Target: Type 1 periplasmic binding fold superfamily protein from Owenweeksia hongkongensis
Target sequence: MRGLFIIIVFSSLFSCSKDEDQLSEVPSLELISIGPNSVVQFEDSVVIRLAYEDGDGDLGGFPADSVNLFVVDNRNGVPFEFRIQELVPGGAEVPIKGTLSITLQNLFLTGNGSQENATFNIYAYDRAGNKSNVVKTPGVTVLE
Starting binder sequence: MLEFDIFVRQYGGDTWIRIKVRKNRREWYLVWRQPADDPEPELLFIREAGSGRNPSLEEFLAAILA

The predicted pose of the binder on its target:
Amino acid sequence: MRGLFIIIVFSSLFSCSKDEDQLSEVPSLELISIGPNSVVQFEDSVVIRLAYEDGDGDLGGFPADSVNLFVVDNRNGVPFEFRIQELVPGGAEVPIKGTLSITLQNLFLTGNGSQENATFNIYAYDRAGNKSNVVKTPGVTVLE
Amino acid sequence: MLEFDIFVRQYGGDTWIRIKVRKNRREWYLVWRQPADDPEPELLFIREAGSGRNPSLEEFLAAILA
Repeated sequence: MRGLFIIIVFSSLFSCSKDEDQLSEVPSLELISIGPNSVVQFEDSVVIRLAYEDGDGDLGGFPADSVNLFVVDNRNGVPFEFRIQELVPGGAEVPIKGTLSITLQNLFLTGNGSQENATFNIYAYDRAGNKSNVVKTPGVTVLE
Repeated sequence: MLEFDIFVRQYGGDTWIRIKVRKNRREWYLVWRQPADDPEPELLFIREAGSGRNPSLEEFLAAILA
């Protein structure tokens, strides 16, 4: 009887749970989808959908008017660059999560063939300048 | 916890950022435009779902930070 109380109180099931209850202060990205599976160059757009989470605040927002969202085309290493403005101004440290949908336009063939497979690396910086993990997409076929 | 759904695209050299924000049972829709020749974003409007009101930026921020 007394040993059961000691085990419950002493073991404190929460002593090793610190990492489960703490949200990361580094933004986290996860791919939801990219589509369509193929696009005609210069005509069709690609939409990338990501889940994001940041435990201490804004995905966007930075002290300067610098780009903070990068979508790198792995065919040629050239980024599409975006600036997401501060989402929650005033320095509030409010946990945020949600989705980020990025529309890429003006894709084109980088070589001489009639089709290519494009993958993208995606990362972002939060208000404090922390870099997210890098997400790599499946391929999209770019057609002539 | 604030839930943001952010939609980013470029059109005509401008960057368009549309945002849906949810807190508790309330939902807002914001539209921002970043002109190509001016990096400062321009808030075009905020609309609250349900009521159809267009709150000010100050009213919106007070609501989501409360």

Every structure and every binding outcome here is computed by a structure prediction model; no assay has measured any of it.

## Step 1: Q10W

Label the Q10W variant as gain, loss, or neutral with respect to predicted binding. The parent, meaning the best design so far, is the starting design here.

Result: Neutral, by prediction. The parent stays as it was. Q10 sits on the binder's first strand, against the target's F82. W10 only grazes F82, T103, Q105 and N106. Elsewhere, the binder's Q34 gains contact with R83 while V8 loses I84. Perhaps the large ring simply finds no firm surface here, so its extra size earns nothing.

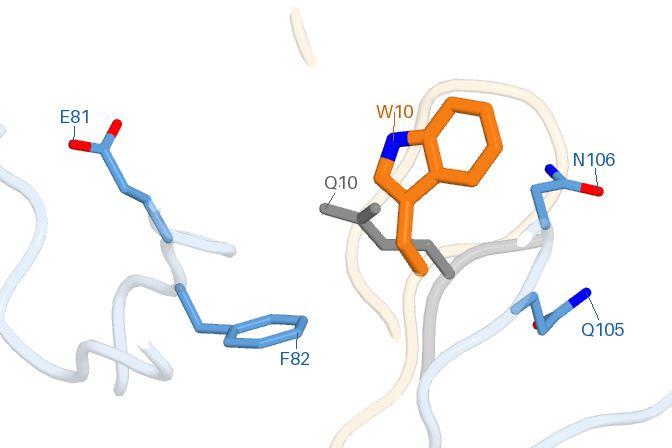
Close-up of Q10W, old side chain gray and new one orange, with the target's E81, F82, Q105 and N106 in blue. Here and below, any dashes link polar atoms that lie close in one sampled model; the discussion ignores those that don't recur across predictions.

## Step 2: I6L, R9N, Q10T

Could I6L, R9N and Q10T together boost the binder's predicted affinity for the target?

Result: No, they likely reduce it, and by a large margin. The parent is unchanged. All three sit on strand 1. I6 lies against the target's Y52, L87 and L100; L6 keeps L100 and the backbone pairing with T99 and S101, but trades Y52 and L87 for I84. N9 still meets T103, as R9 did. T10 loses F82, though its backbone now H-bonds to Q105. Q34 also loses its side-chain H-bond to the backbone of R83. The thinner hydrophobic contact at position 6 may matter, but the three substitutions can't be separated.

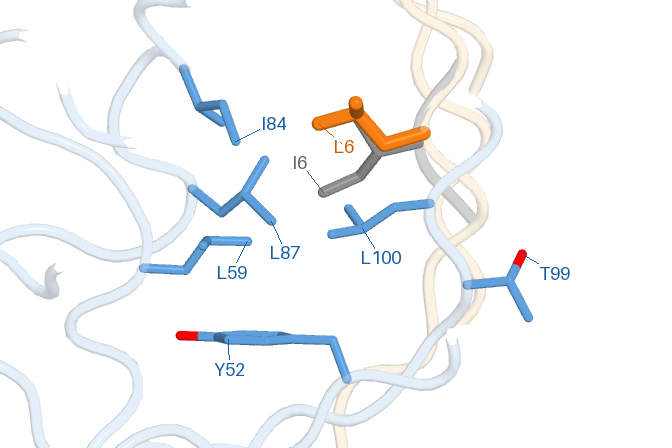
Close-up of I6L beside the target's Y52, I84, L87 and L100.

## Step 3: L2V, I6Y, P41T

Classify the L2V, I6Y, P41T variant as affinity-enhancing, affinity-reducing, or neutral in predicted binding.

Result: Affinity-reducing, strongly so by prediction. The parent stays. On strand 1, V2 keeps everything L2 had: V94, plus backbone pairing with P95 and K97. Y6 holds on to Y52, L87 and L100, adds I84, and its side chain H-bonds to the backbone of Q85. In a loop, T41 adds H-bonds to R83 and Q85 where P41 only packed against Q85. On paper the contacts grow, so they don't explain the drop.

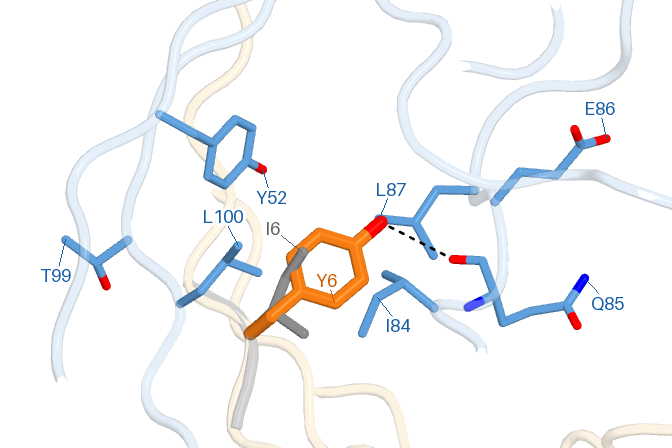
Close-up of I6Y beside the target's Y52, I84, Q85, L87 and L100.

## Step 4: Q34W

Can you tell me whether Q34W improves or worsens predicted binding to the target?

Result: Neither; it looks neutral in the prediction, and the parent stays. Q34, on strand 3, reaches the backbone of R83 with a side-chain H-bond. W34 gives that up and lies across D65, R83, I84 and Q85 instead. Nearby, a backbone H-bond to R83 passes from the binder's P39 to P35, and V8 swaps I84 for I102. A plausible reading is that the broad ring's added contact roughly pays for the lost polar one.

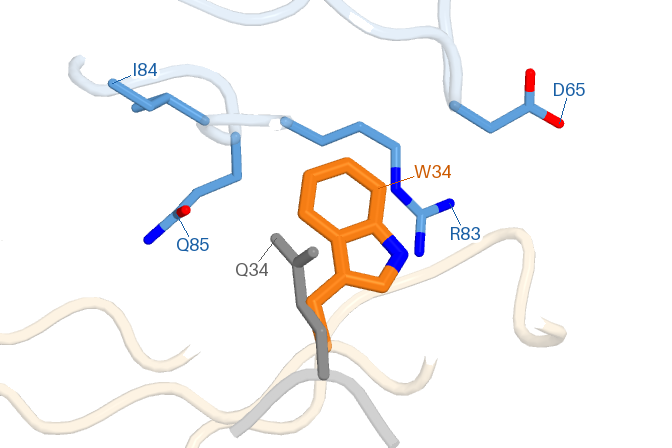
Close-up of Q34W beside the target's D65, R83, I84 and Q85.

## Step 5: D5Y, R9Y, Q34Y

Do D5Y, R9Y and Q34Y together strengthen or weaken the predicted complex?

Result: They weaken it, with a large predicted loss, so the parent stays. D5, on strand 1, H-bonds to both the backbone and the side chain of the target's T99; Y5 merely rests against T99. Y9 meets T103, just as R9 did. Y34 exchanges the H-bond to the backbone of R83 for H-bonds to Q85 and packing on R83 and Q85. L2 also loses its backbone pairing with P95. Losing the small, charged D5 and its H-bonds is a likely cost, though nothing here isolates it.

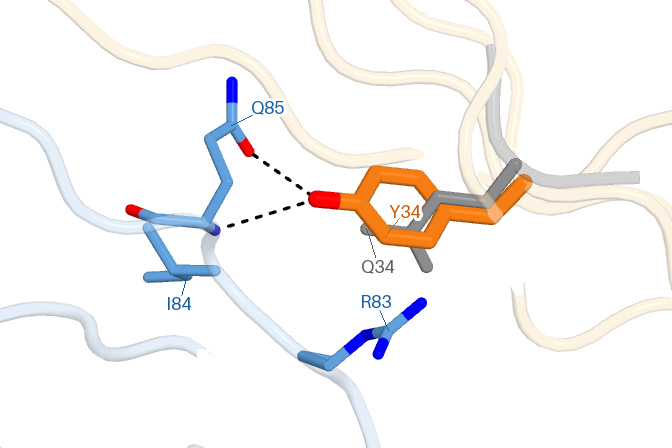
Close-up of Q34Y beside the target's R83, I84 and Q85.

## Step 6: F60Y

Would F60Y hurt how this binder is predicted to stick to the target?

Result: No, it should actually help; the prediction is plainly better. The design with Y60 becomes the new parent. Position 60 is on the binder's helix, and neither F60 nor Y60 holds a steady contact with the target. Around it, I17 gains Q85 and L65 gains P89, while V8 loses I84. These modest shifts don't really explain the improvement.

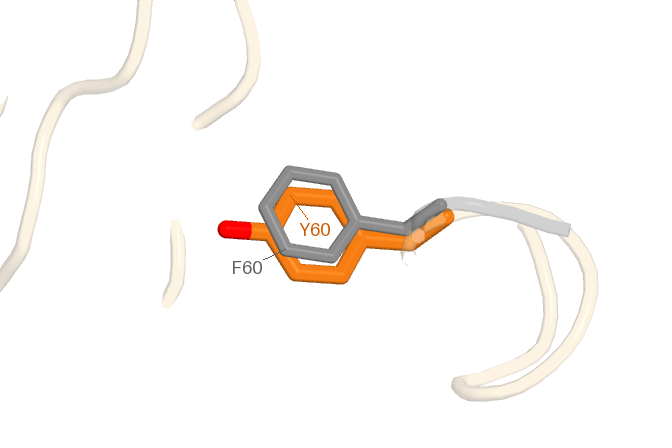
Close-up of F60Y, with no target residue close enough to be drawn.

## Step 7: W32Y

Label the W32Y variant as gain, loss, or neutral with respect to predicted binding.

Result: Loss, by prediction. The parent, with Y60, stays. W32 is on strand 3 and lies against the target's Q85. Y32 does the same, but I17 loses I84 and Q34 loses its H-bond to the backbone of R83. Tyrosine is smaller than tryptophan, so it may support this patch less well.

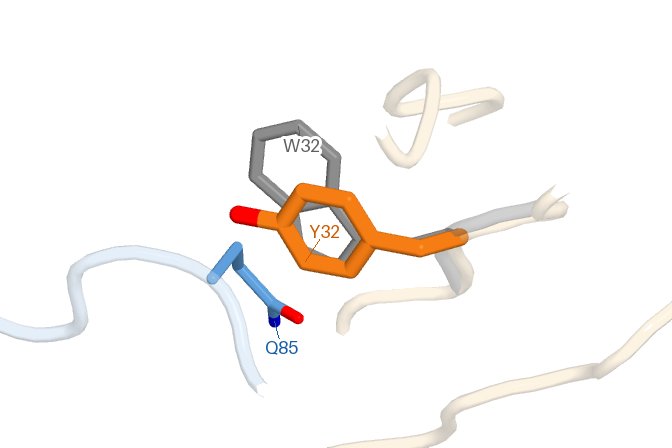
Close-up of W32Y beside the target's Q85.

## Step 8: E3W

Could E3W boost the binder's predicted affinity for the target?

Result: No, it likely reduces binding, and the parent stays. E3, on strand 1, lightly brushes the target's K97 and G98. W3 sits firmly on both, while I17 loses Q85 and L65 loses P89. More contact does not bring a better prediction here. One likely reason is charge: glutamate is negative and lysine positive, and tryptophan discards that match.

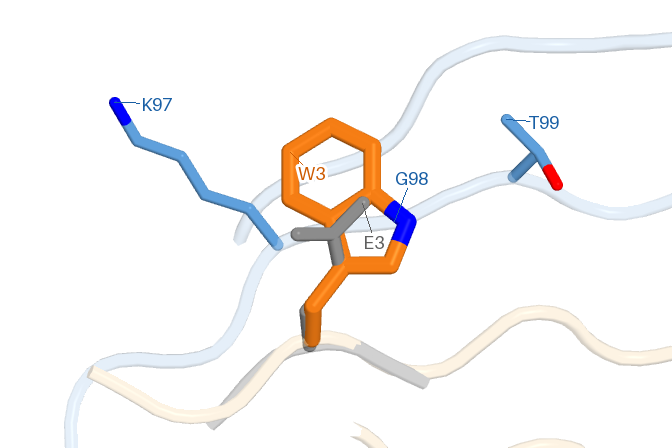
Close-up of E3W beside the target's K97, G98 and T99.

## Step 9: T15L

Classify the T15L variant as affinity-enhancing, affinity-reducing, or neutral in predicted binding.

Result: Affinity-reducing, by prediction, so the parent stays. T15, on strand 2, just grazes the target's F82. L15 packs against F82 and R83, but the side chain of the binder's Q10 loses its H-bond to the backbone of E81. The leucine's greasy contact, partly with a charged arginine, may not repay that lost polar link.

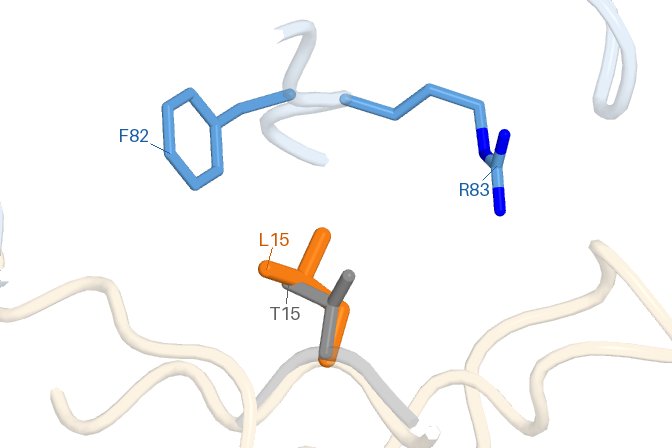
Close-up of T15L beside the target's F82 and R83.

## Step 10: V8I, I17S, L61A

Can you tell me whether V8I, I17S and L61A together improve or worsen predicted binding?

Result: They improve it, plainly, in the prediction. All three join Y60 in the new parent. On strand 1, I8 keeps V8's contact with F82 and its backbone pairing with S101 and T103, and adds I84 and L100. On strand 2, S17 only skims Q85, where I17 packed on I84 and Q85. On the helix, A61 still meets P89, as L61 did. The binder's I19 gains Q85 and L87, and Q34's H-bond moves from the backbone of R83 to that of A64. Isoleucine's extra bulk at position 8 may help fill a hydrophobic patch, but the credit can't be divided among the three.

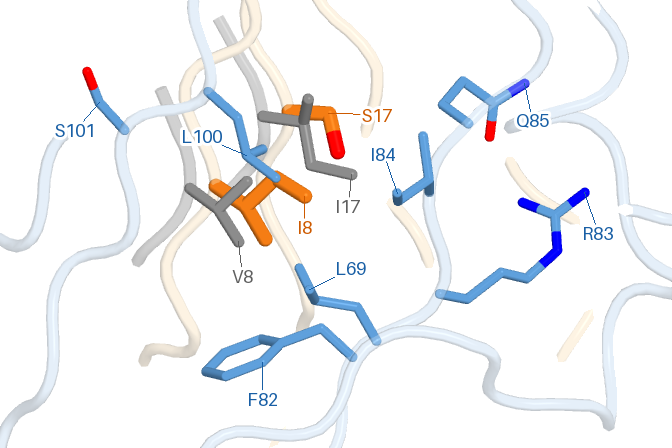
Close-up of V8I and I17S beside the target's F82, I84, Q85 and L100.

## Step 11: L2R, F7Y, I8M

Do L2R, F7Y and I8M together strengthen or weaken the predicted complex?

Result: They weaken it, by a large predicted margin. The parent stays. All three are on strand 1. R2 keeps L2's contact with V94 and its backbone pairing, and Y7 still meets S101, as F7 did. M8 holds F82 and I84 but loses L100, and Q34 loses its H-bond to the backbone of A64. The reduced hydrophobic contact at position 8 may contribute, yet no single substitution can be blamed.

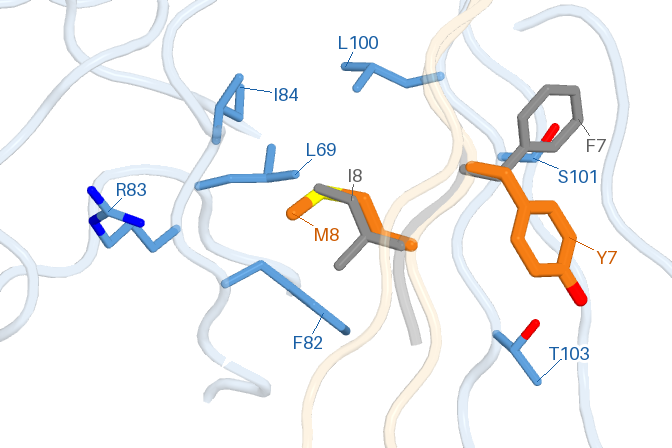
Close-up of F7Y and I8M beside the target's F82, I84, L100 and S101.

## Step 12: E3P, F7Y, I19L

Would E3P, F7Y and I19L together hurt how this binder is predicted to stick to the target?

Result: Yes, they're predicted to hurt badly, and the parent stays. In the parent, E3 lies against K97 and F7 against S101, both from strand 1, while I19 on strand 2 meets Q85 and L87. For the variant, the model can't place the binder reliably, so there are no new contacts to compare. Proline generally fits poorly within a strand, which makes P3 a suspect, though not a proven one.

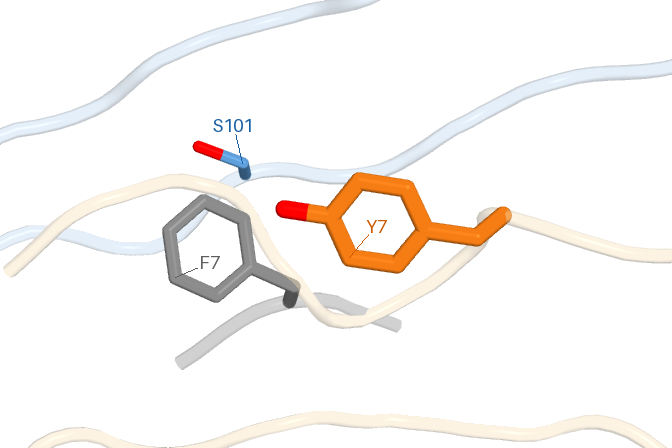
Close-up of F7Y beside the target's S101, with the variant laid onto the earlier design's pose.

## Step 13: F7D

Label the F7D variant as gain, loss, or neutral with respect to predicted binding.

Result: Neutral, by prediction; the parent stays. F7, on strand 1, rests on the target's S101. D7 barely reaches S101 and T103. Since both of these target residues are small and polar, a large greasy ring may gain little from them, and a polar replacement seems to be tolerated.

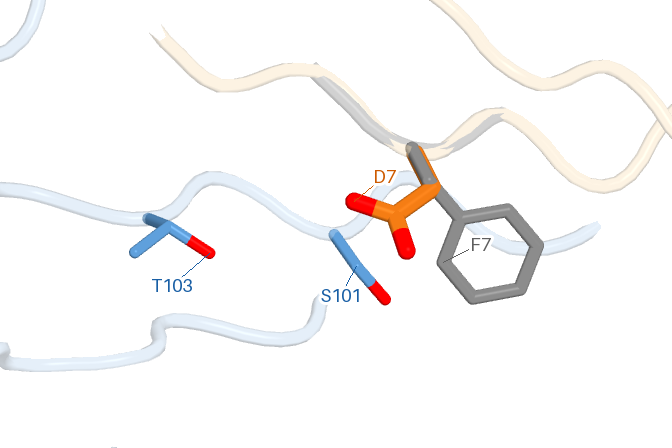
Close-up of F7D beside the target's S101 and T103.

## Step 14: L2Y, Q10F, P41Y

Could L2Y, Q10F and P41Y together boost the binder's predicted affinity?

Result: No, they likely reduce it greatly, and the parent stays. Y2 keeps L2's contacts with V94, P95 and K97. F10 loses both Q10's contact with F82 and its side-chain H-bond to the backbone of E81, only skimming T103 and Q105. In the loop, Y41 gains firm contact with R83 and Q85 and H-bonds to the backbone of R83. Meanwhile I8 loses I84 and L100, and I19 loses L87. Phenylalanine cannot replace glutamine's side-chain H-bond, which may be part of the cost, but the trio hides each share.

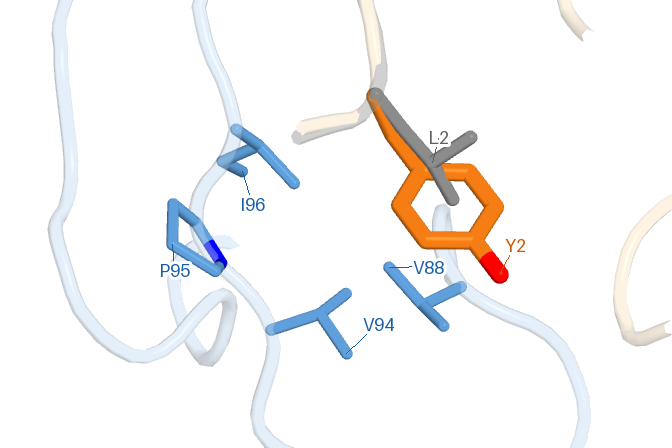
Close-up of L2Y beside the target's V88, V94, P95 and I96.

## Step 15: L2I, F4I, S17L

Classify the L2I, F4I, S17L variant as affinity-enhancing, affinity-reducing, or neutral in predicted binding.

Result: Neutral, by prediction; the parent stays. I2 keeps L2's contacts and adds V88. F4, also on strand 1, packs on L87, V88 and I96; I4 keeps only I96, and it loses the backbone pairing with T99 while retaining the backbone H-bonds to Y52 and K97. On strand 2, L17 sits on Q85, which S17 only grazed. I8 gives up I84 and L100 for I102, while Q34 gains H-bonds to Q85 and the backbone of R83. Gains and losses may roughly cancel.

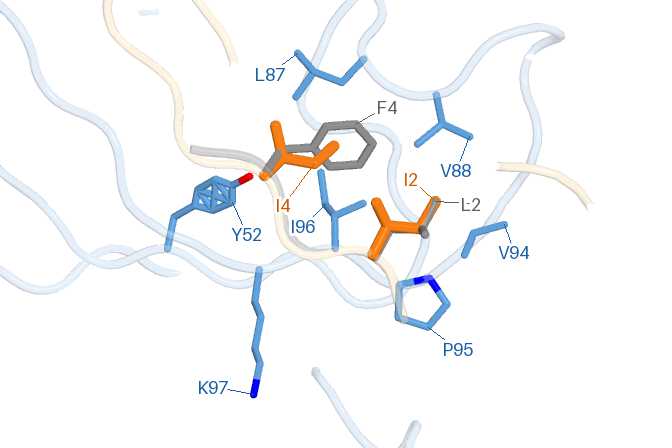
Close-up of L2I and F4I beside the target's Y52, L87, V88, V94 and I96.

## Step 16: I6Y, Q10N, P41V

Can you tell me whether I6Y, Q10N and P41V together improve or worsen predicted binding?

Result: They worsen it, in the prediction, so the parent stays. Y6 keeps L87 and L100, loses Y52, and gains I84 and Q85, including a side-chain H-bond to the backbone of Q85. N10 reproduces Q10's contacts with E81 and F82. V41, like P41, has only light contacts. Next to position 6, F4 loses its backbone H-bond to Y52, and D5 loses its H-bond to the backbone of T99. Tyrosine's bulk may disturb these neighbors, though the step doesn't isolate it.

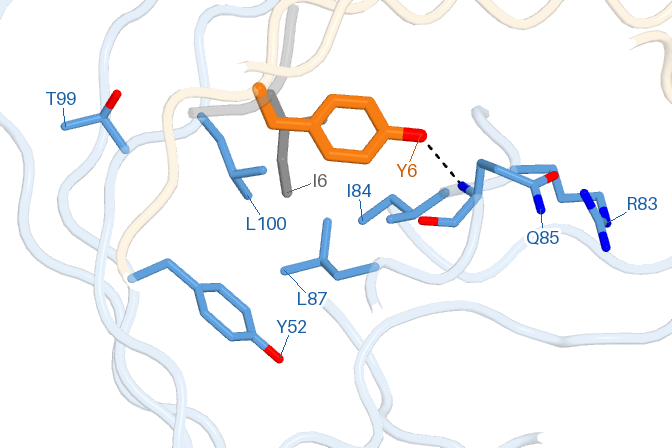
Close-up of I6Y beside the target's Y52, I84, Q85, L87 and L100.

## Step 17: F4L, W32Y, Y60F

Do F4L, W32Y and Y60F together strengthen or weaken the predicted complex?

Result: They weaken it, by prediction, and the parent stays. L4 keeps L87, I96 and the backbone H-bonds to Y52 and K97, but loses V88 and the pairing with T99. Y32 still meets Q85, as W32 did, and F60 still meets P89, as Y60 did. I8 loses I84, and L65 loses P89. Smaller side chains at positions 4 and 32 may leave less contact surface, but the shares are unknown.

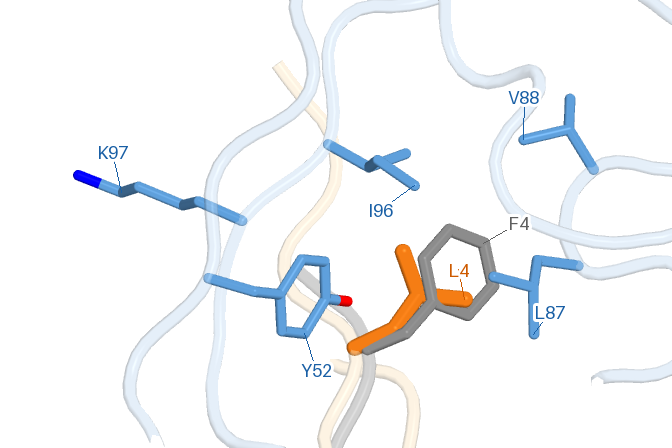
Close-up of F4L beside the target's Y52, L87, V88, I96 and K97.

## The final design

The best design is the parent from step 10, carrying F60Y, V8I, I17S and L61A. Its predicted binding is far better than the starting design's.

Final binder sequence: MLEFDIFIRQYGGDTWSRIKVRKNRREWYLVWRQPADDPEPELLFIREAGSGRNPSLEEYAAAILA

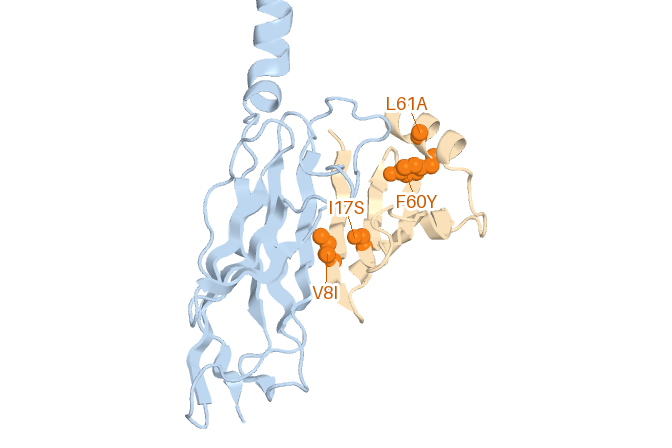
The whole final complex, target pale blue and binder pale orange, with the side chains that differ from the start as orange spheres.

## What this target wants from a binder

The predictions favor a first strand that pairs with the target's backbone from P95 to T103 and turns hydrophobic side chains toward it. Positions 2, 4, 6 and 8 do this work, meeting V94, L87, I96, Y52, L100, I84 and F82. Isoleucine looks best at 6, since leucine and tyrosine appear only in losing sets. Isoleucine at 8 arrived in a winning set, and methionine in a losing one. Phenylalanine suits 4, although isoleucine was tolerated there in a neutral set.

Between them, polar side chains serve better. Keep glutamate at 3, near K97: tryptophan alone lowers the prediction. Aspartate at 5, H-bonded to T99, also looks worth keeping, with less certainty. Position 7 is forgiving, at least toward aspartate.

At the edges, keep tryptophan at 32 and threonine at 15, where single substitutions lowered the prediction. Tyrosine at 60 beats phenylalanine when tested alone, for reasons the contacts don't reveal. Glutamine at 10 and 34 can H-bond to the target's backbone, yet tryptophan at either was neutral in the design where it was tried.

Above all, avoid judging a substitution by added contact alone. E3W and T15L both touch more of the target, and both are predicted to bind less well.